Engineer: The target is an acetyltransferase with this sequence: MMDNMLYIVPYTAEHGRFILSCQMNHKLMDKDAQFDGDAMNLVQEHLAFTGLVNNKPIFAAGMKMIWGQVAEGWVIATQDVWQHPIAVAKAIKKDFARVARKYNIKRVQTAVRSDFDKGIRFAKWLGLENEGLMKHYGFDGSDQYRYARIF

The starting design is a 72-residue minibinder: MFLNAPEDDEYIRKSFEKLIREYKKYIAMLKELIANEKDGVKLEELKDELEEAQENFEELLQLYKVFVADNN

Where do they meet?

Analyst: All structures and binding effects here are predictions, and none has been measured. A short binder strand around Leu3 and Asn4 pairs with the target strand at Val75 and Ala77. Two binder helices cover a largely hydrophobic surface nearby: the first gathers around target Trp82 and Pro85, while the second runs across target Ile86, Ala89, Phe122 and Trp125. The target's positively charged Lys90, Lys118 and Arg121 border this surface.

Engineer: With the starting design as the incumbent, what comes of mutating binder glutamate 22 to tryptophan and valine 66 to tyrosine?

Analyst: The pair is expected to hurt. Glu22, in the first helix, originally touches target Met2, and Val66, in the second, rests against target Arg121. With both enlarged to aromatics, the binder cannot be placed reliably, so there are no new contacts to interpret.

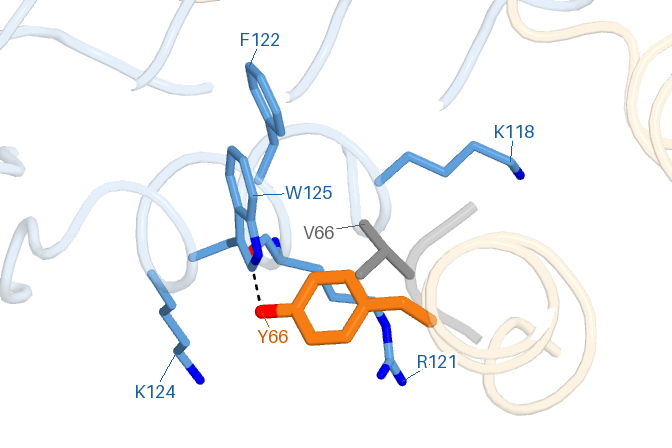
Valine 66 to tyrosine, with the old side chain gray, the new one orange, and target residues including Arg121, Phe122 and Trp125 blue. Throughout, dashed lines are the polar contacts of just the one model drawn; the description keeps to bonds found in a majority of the models.

Engineer: What about asparagine 4 to isoleucine with tyrosine 23 to tryptophan?

Analyst: This round is predicted to be neutral. Ile4 touches target Ala77 but loses the backbone hydrogen bonds to target Gln23, Val75 and Ala77. Trp23 meets target Met2 and Ile86 as tyrosine does. A new salt bridge from binder Glu59 to target Lys90 may offset some of the loss.

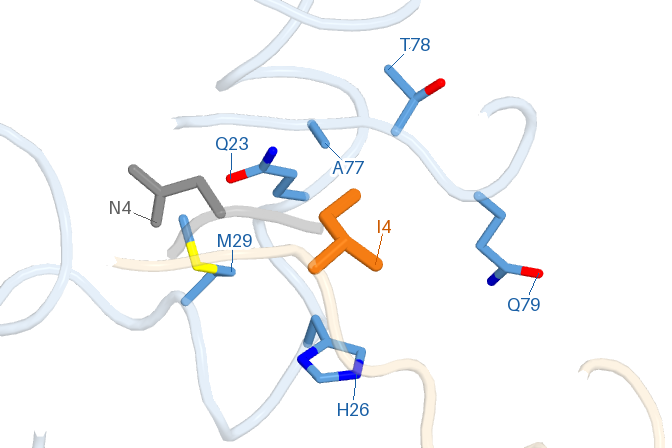
Asparagine 4 to isoleucine near target Gln23 and Ala77, with the old binder laid onto the new pose.

Engineer: And glutamate 22 to tryptophan alone?

Analyst: The calculation neither favors nor disfavors it. The contact with target Met2 disappears, and the ring finds no lasting partner. This suggests that Tyr66, alone or in combination, is behind the first round's setback.

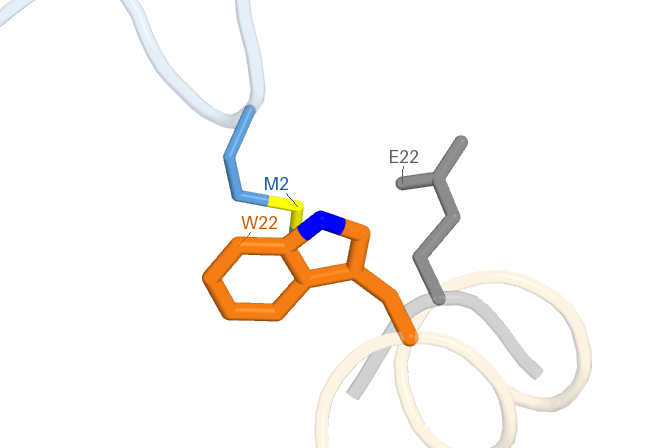
Glutamate 22 to tryptophan, shown with target Met2.

Engineer: How do glutamate 7 to arginine and glutamate 22 to methionine fare?

Analyst: Predicted binding is about the same. In the loop after the strand, Arg7 keeps the contact with target Phe116 and forms a salt bridge to target Asp30, but also approaches target Arg113. Attraction and repulsion may cancel. Met22 makes no consistent contact.

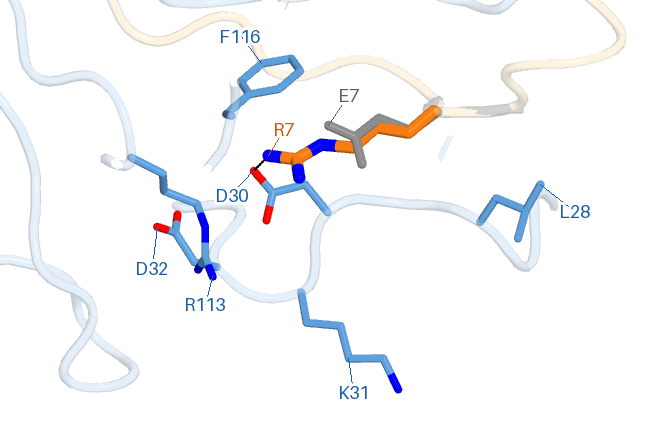
Glutamate 7 to arginine among target Asp30, Arg113 and Phe116.

Engineer: Next is methionine 1 to tryptophan with valine 66 to glutamine.

Analyst: That variant is expected to be a much weaker binder. The incumbent's Met1 lies against target Val75, Thr110 and Ala123, but the variant has no dependable bound arrangement. Bulk at the terminus or polarity at position 66 could be responsible, and this round cannot separate them.

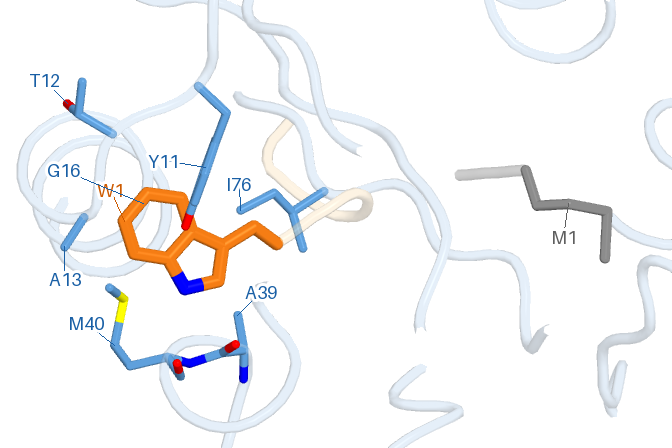
Methionine 1 to tryptophan near target Ala39, Met40 and Ile76, with the variant laid onto the earlier design's pose.

Engineer: What of leucine 3 to phenylalanine and leucine 60 to tyrosine?

Analyst: Together they are predicted to be neutral. Where Leu3 makes a backbone hydrogen bond to target Val75, Phe3 nestles against target Val75, Trp82 and Phe122. Tyr60 stays on target Ile86, though binder Tyr23 and Glu59 lose touch with it. Packing seems to be redistributed with little net gain.

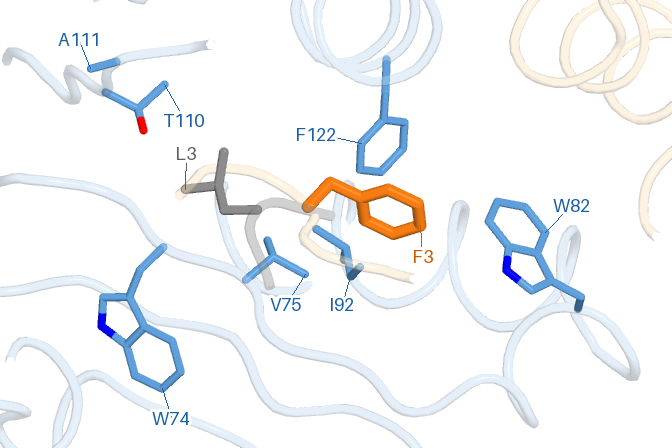
Leucine 3 to phenylalanine beside target Val75, Trp82 and Phe122.

Engineer: Does proline 6 to threonine change anything?

Analyst: It is expected neither to help nor to hurt. Pro6 sits against target Thr78 and Gln79, whereas Thr6 only grazes target Gln23 and Gln79. Binder Asn4 loses its backbone hydrogen bonds while binder Met1 gains one to target Val75, so a rearranged strand may compensate.

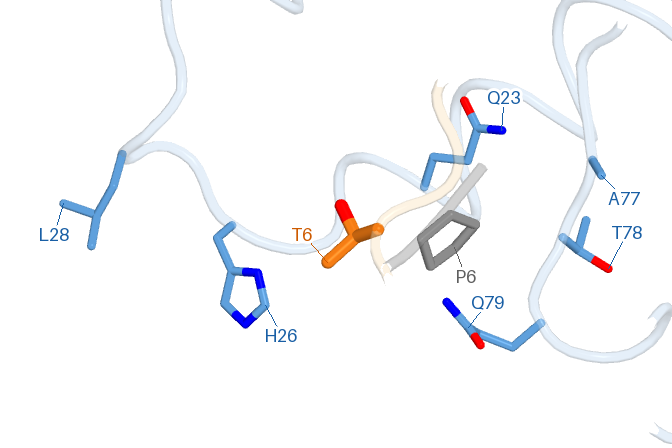
Proline 6 to threonine near target Gln23, Thr78 and Gln79.

Engineer: How about asparagine 4 to threonine plus asparagine 56 to methionine?

Analyst: The calculation puts this level with the incumbent. Thr4 preserves the strand pairing, and its hydroxyl adds a hydrogen bond to target Gln23, though packing against target Ala33 and Ile76 goes. In the second helix, Met56 trades a hydrogen bond to target Lys90 for hydrophobic contact with target Ile86.

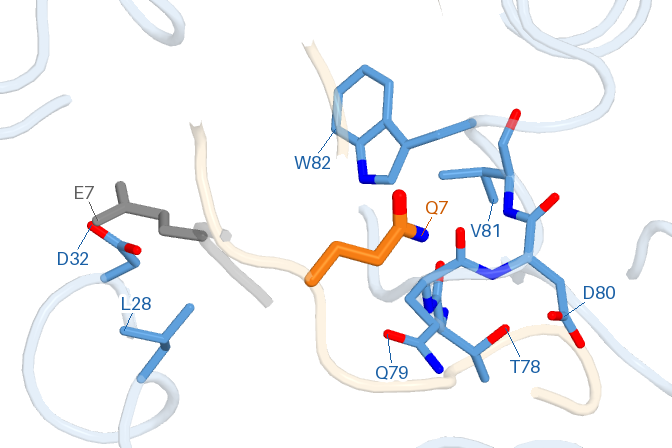
Glutamate 7 to glutamine near target Gln79 and Trp82, with the variant laid onto the earlier design's pose.

Engineer: And glutamate 7 to glutamine with glutamate 59 to arginine, the round that comes just before that pair?

Analyst: Those mutations are predicted to be strongly deleterious. Glu7 normally touches target Phe116, and Glu59 lies against target Ile86 and Lys90. Arg59 might be repelled by that lysine, but the variant's placement is too uncertain to show this, and neither mutation is isolated.

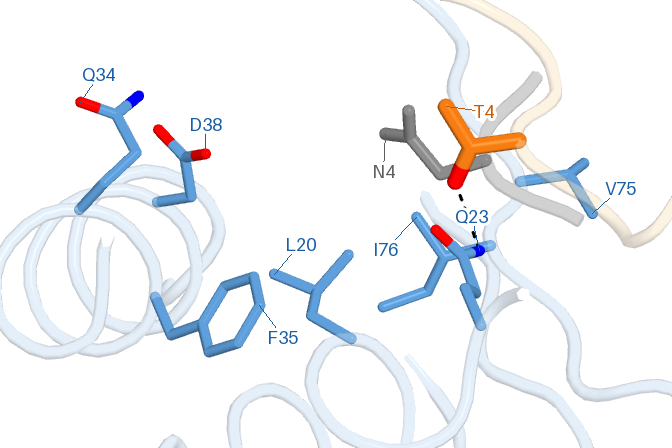
Asparagine 4 to threonine beside target Gln23, Val75 and Ile76.

Engineer: What does leucine 3 to arginine do?

Analyst: Its predicted effect is neutral. Arg3 only brushes target Asp32 and Phe116, and the strand loses backbone hydrogen bonds to target Val75. New salt bridges, from binder Glu59 to target Lys90 and binder Asp70 to target Arg121, may make up the difference.

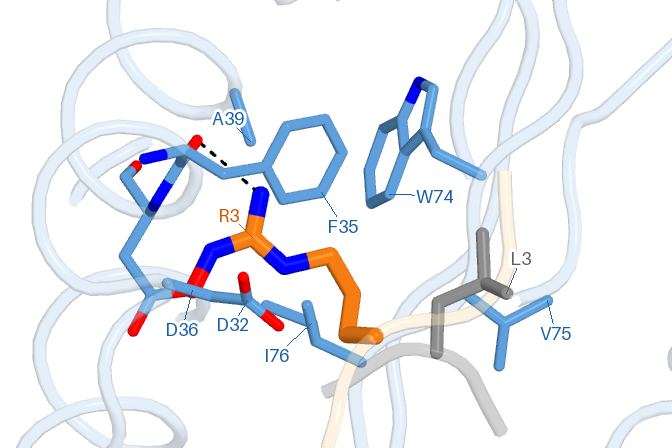
Leucine 3 to arginine near target Asp32, Trp74 and Val75.

Engineer: And glutamate 22 to glycine?

Analyst: No real change in binding is expected, so the starting design remains the incumbent. Like tryptophan and methionine here, glycine gives up the contact with target Met2, which appears dispensable.

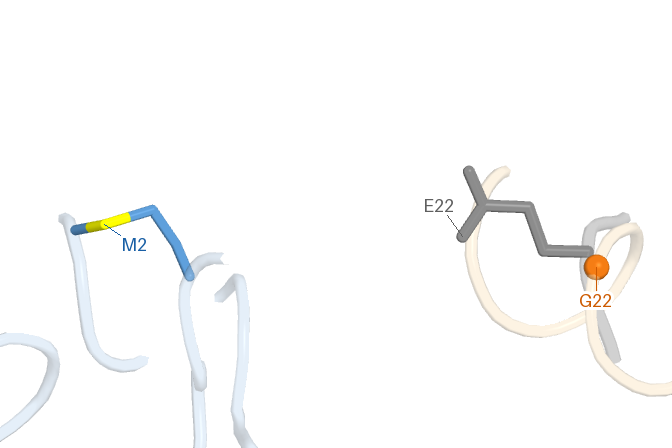
Glutamate 22 to glycine, shown with target Met2.

Engineer: What happens with asparagine 4 to serine and glutamate 7 to methionine?

Analyst: This variant is expected to be a much stronger binder and becomes the incumbent. Ser4 keeps the strand pairing and adds a side-chain hydrogen bond to target Gln23. Met7 reaches target Trp82 as well as Phe116, plausibly because a flexible, nonpolar chain suits those rings better than a carboxylate. Between the mutations, binder Ala5 now touches target Ala77, and the backbone of binder Pro6 hydrogen-bonds to Trp82. This round alone cannot divide the credit.

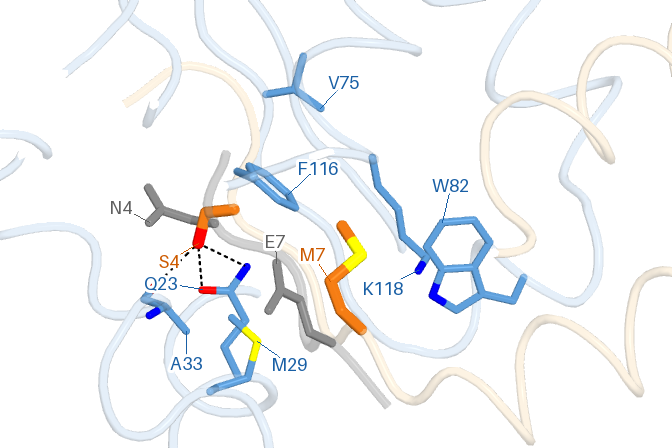
Asparagine 4 to serine and glutamate 7 to methionine, with target Gln23, Val75, Trp82 and Phe116.

Engineer: On that background, what about glutamate 55 to aspartate and aspartate 70 to proline?

Analyst: The pair is favored by the calculation, and both are carried forward. Neither original residue holds a steady contact, nor does Asp55 in the second helix. Pro70, in the tail, settles against target Arg121. Its ring may also stiffen the tail, but either mutation could contribute.

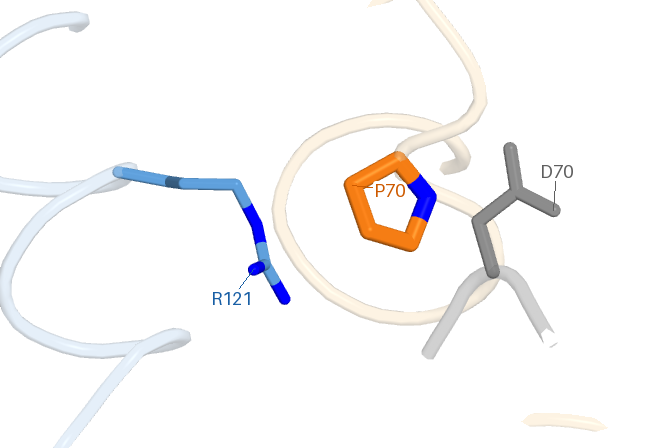
Aspartate 70 to proline beside target Arg121, with the old binder laid onto the new pose.

Engineer: How does aspartate 8 to arginine fare?

Analyst: It is expected to hurt badly and is not kept. Asp8, in the loop before the first helix, touches target Leu28, while Arg8 finds no stable partner. One lost contact hardly explains so large an effect; reversing the charge might also disturb the loop.

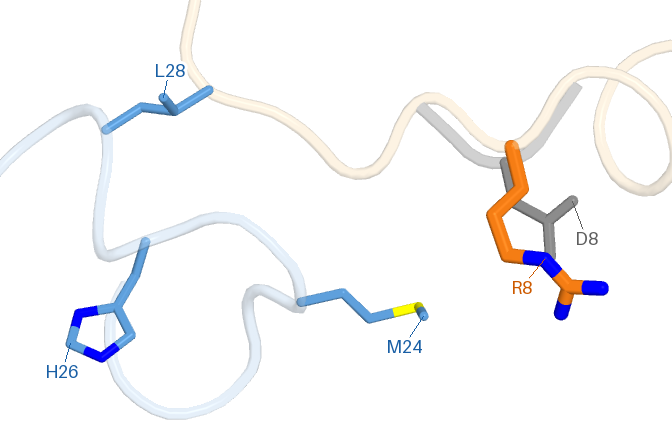
Aspartate 8 to arginine near target Met24, His26 and Leu28.

Engineer: And methionine 1 to isoleucine?

Analyst: That is predicted to be neutral, so methionine stays. In this incumbent, binder Met1 rests on target Ala33 and Gln34, whereas Ile1 only skims target Asp32, Thr110 and the strand around Trp74. Such shifting partners suggest a loosely held terminus.

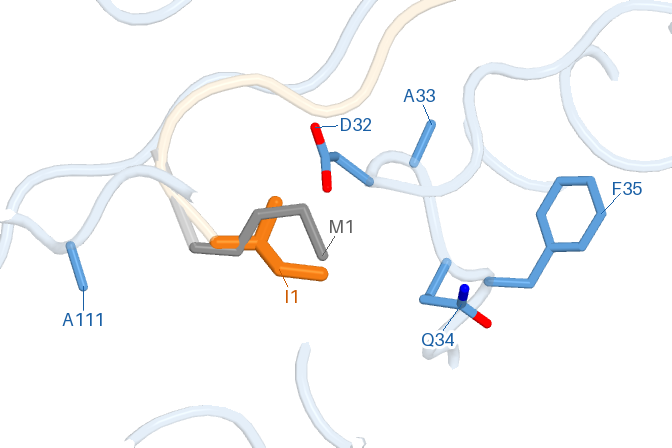
Methionine 1 to isoleucine near target Asp32, Ala33 and Gln34.

Engineer: What about serine 4 to asparagine, restoring the starting residue?

Analyst: The calculation has no clear preference, and serine stays. Asn4 lacks the side-chain hydrogen bond to target Gln23 but retains the backbone bonds. That extra bond therefore seems unimportant, pointing to Met7 as the likelier source of the earlier paired gain.

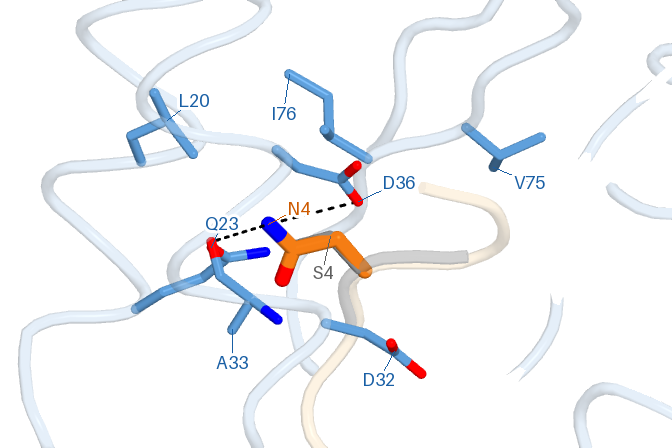
Serine 4 to asparagine beside target Gln23, Val75 and Ile76.

Engineer: What comes of glutamate 59 to threonine?

Analyst: It is predicted to be beneficial and is kept. Thr59 touches target Ile86 and Lys90 just as glutamate does, but its neighbors gain contacts. Binder Asp55 forms a salt bridge with Lys90, binder Asn56 meets Ile86, and binder Gln62 hydrogen-bonds to target Trp125, although binder Leu63 leaves Ile86. The shorter, uncharged side chain may let the helix settle differently and leave the lysine available to Asp55.

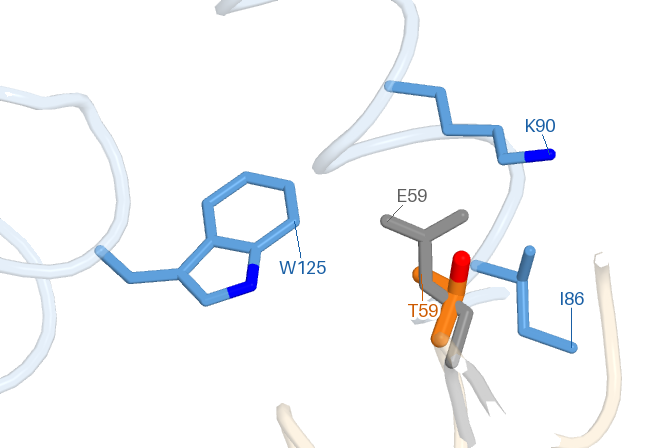
Glutamate 59 to threonine with target Ile86, Lys90 and Trp125.

Engineer: Which design ranks highest overall?

Analyst: The incumbent after that round: MFLSAPMDDEYIRKSFEKLIREYKKYIAMLKELIANEKDGVKLEELKDELEEAQDNFETLLQLYKVFVAPNN

It carries Ser4, Met7, Asp55, Thr59 and Pro70. It is expected to be a much stronger binder than the start, and its interface is predicted with confidence.

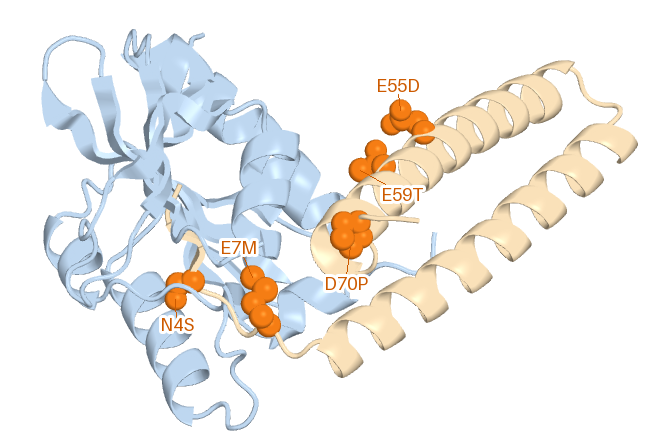
The whole final complex, with the target pale blue, the binder pale orange, and side chains that differ from the start as orange spheres.

Engineer: So what does this target want from a binder?

Analyst: The predictions favor a short strand paired with target Val75 and Ala77, followed by a flexible hydrophobic residue at binder position 7 that spans target Trp82 and Phe116. The pairing uses the backbone, and positions 3 and 4 tolerate varied side chains.

On the helices, binder Tyr11, Ile12, Phe16, Leu19, Leu60, Leu63 and Phe67 supply aromatic and aliphatic cover for target Trp82, Pro85, Ile86, Phe122 and Trp125, though most are never varied. At the rim, acidic binder residues 9 and 55 pair with target Lys118 and Lys90. Small, uncharged threonine is favored at 59, as is Pro70 together with Asp55, while position 22 seems to matter little.

The clearest thing to avoid is arginine in place of Asp8. The predictions also argue for keeping valine at 66 and for caution with tryptophan at 1, glutamine at 7 and arginine at 59, although those warnings rest on paired mutations.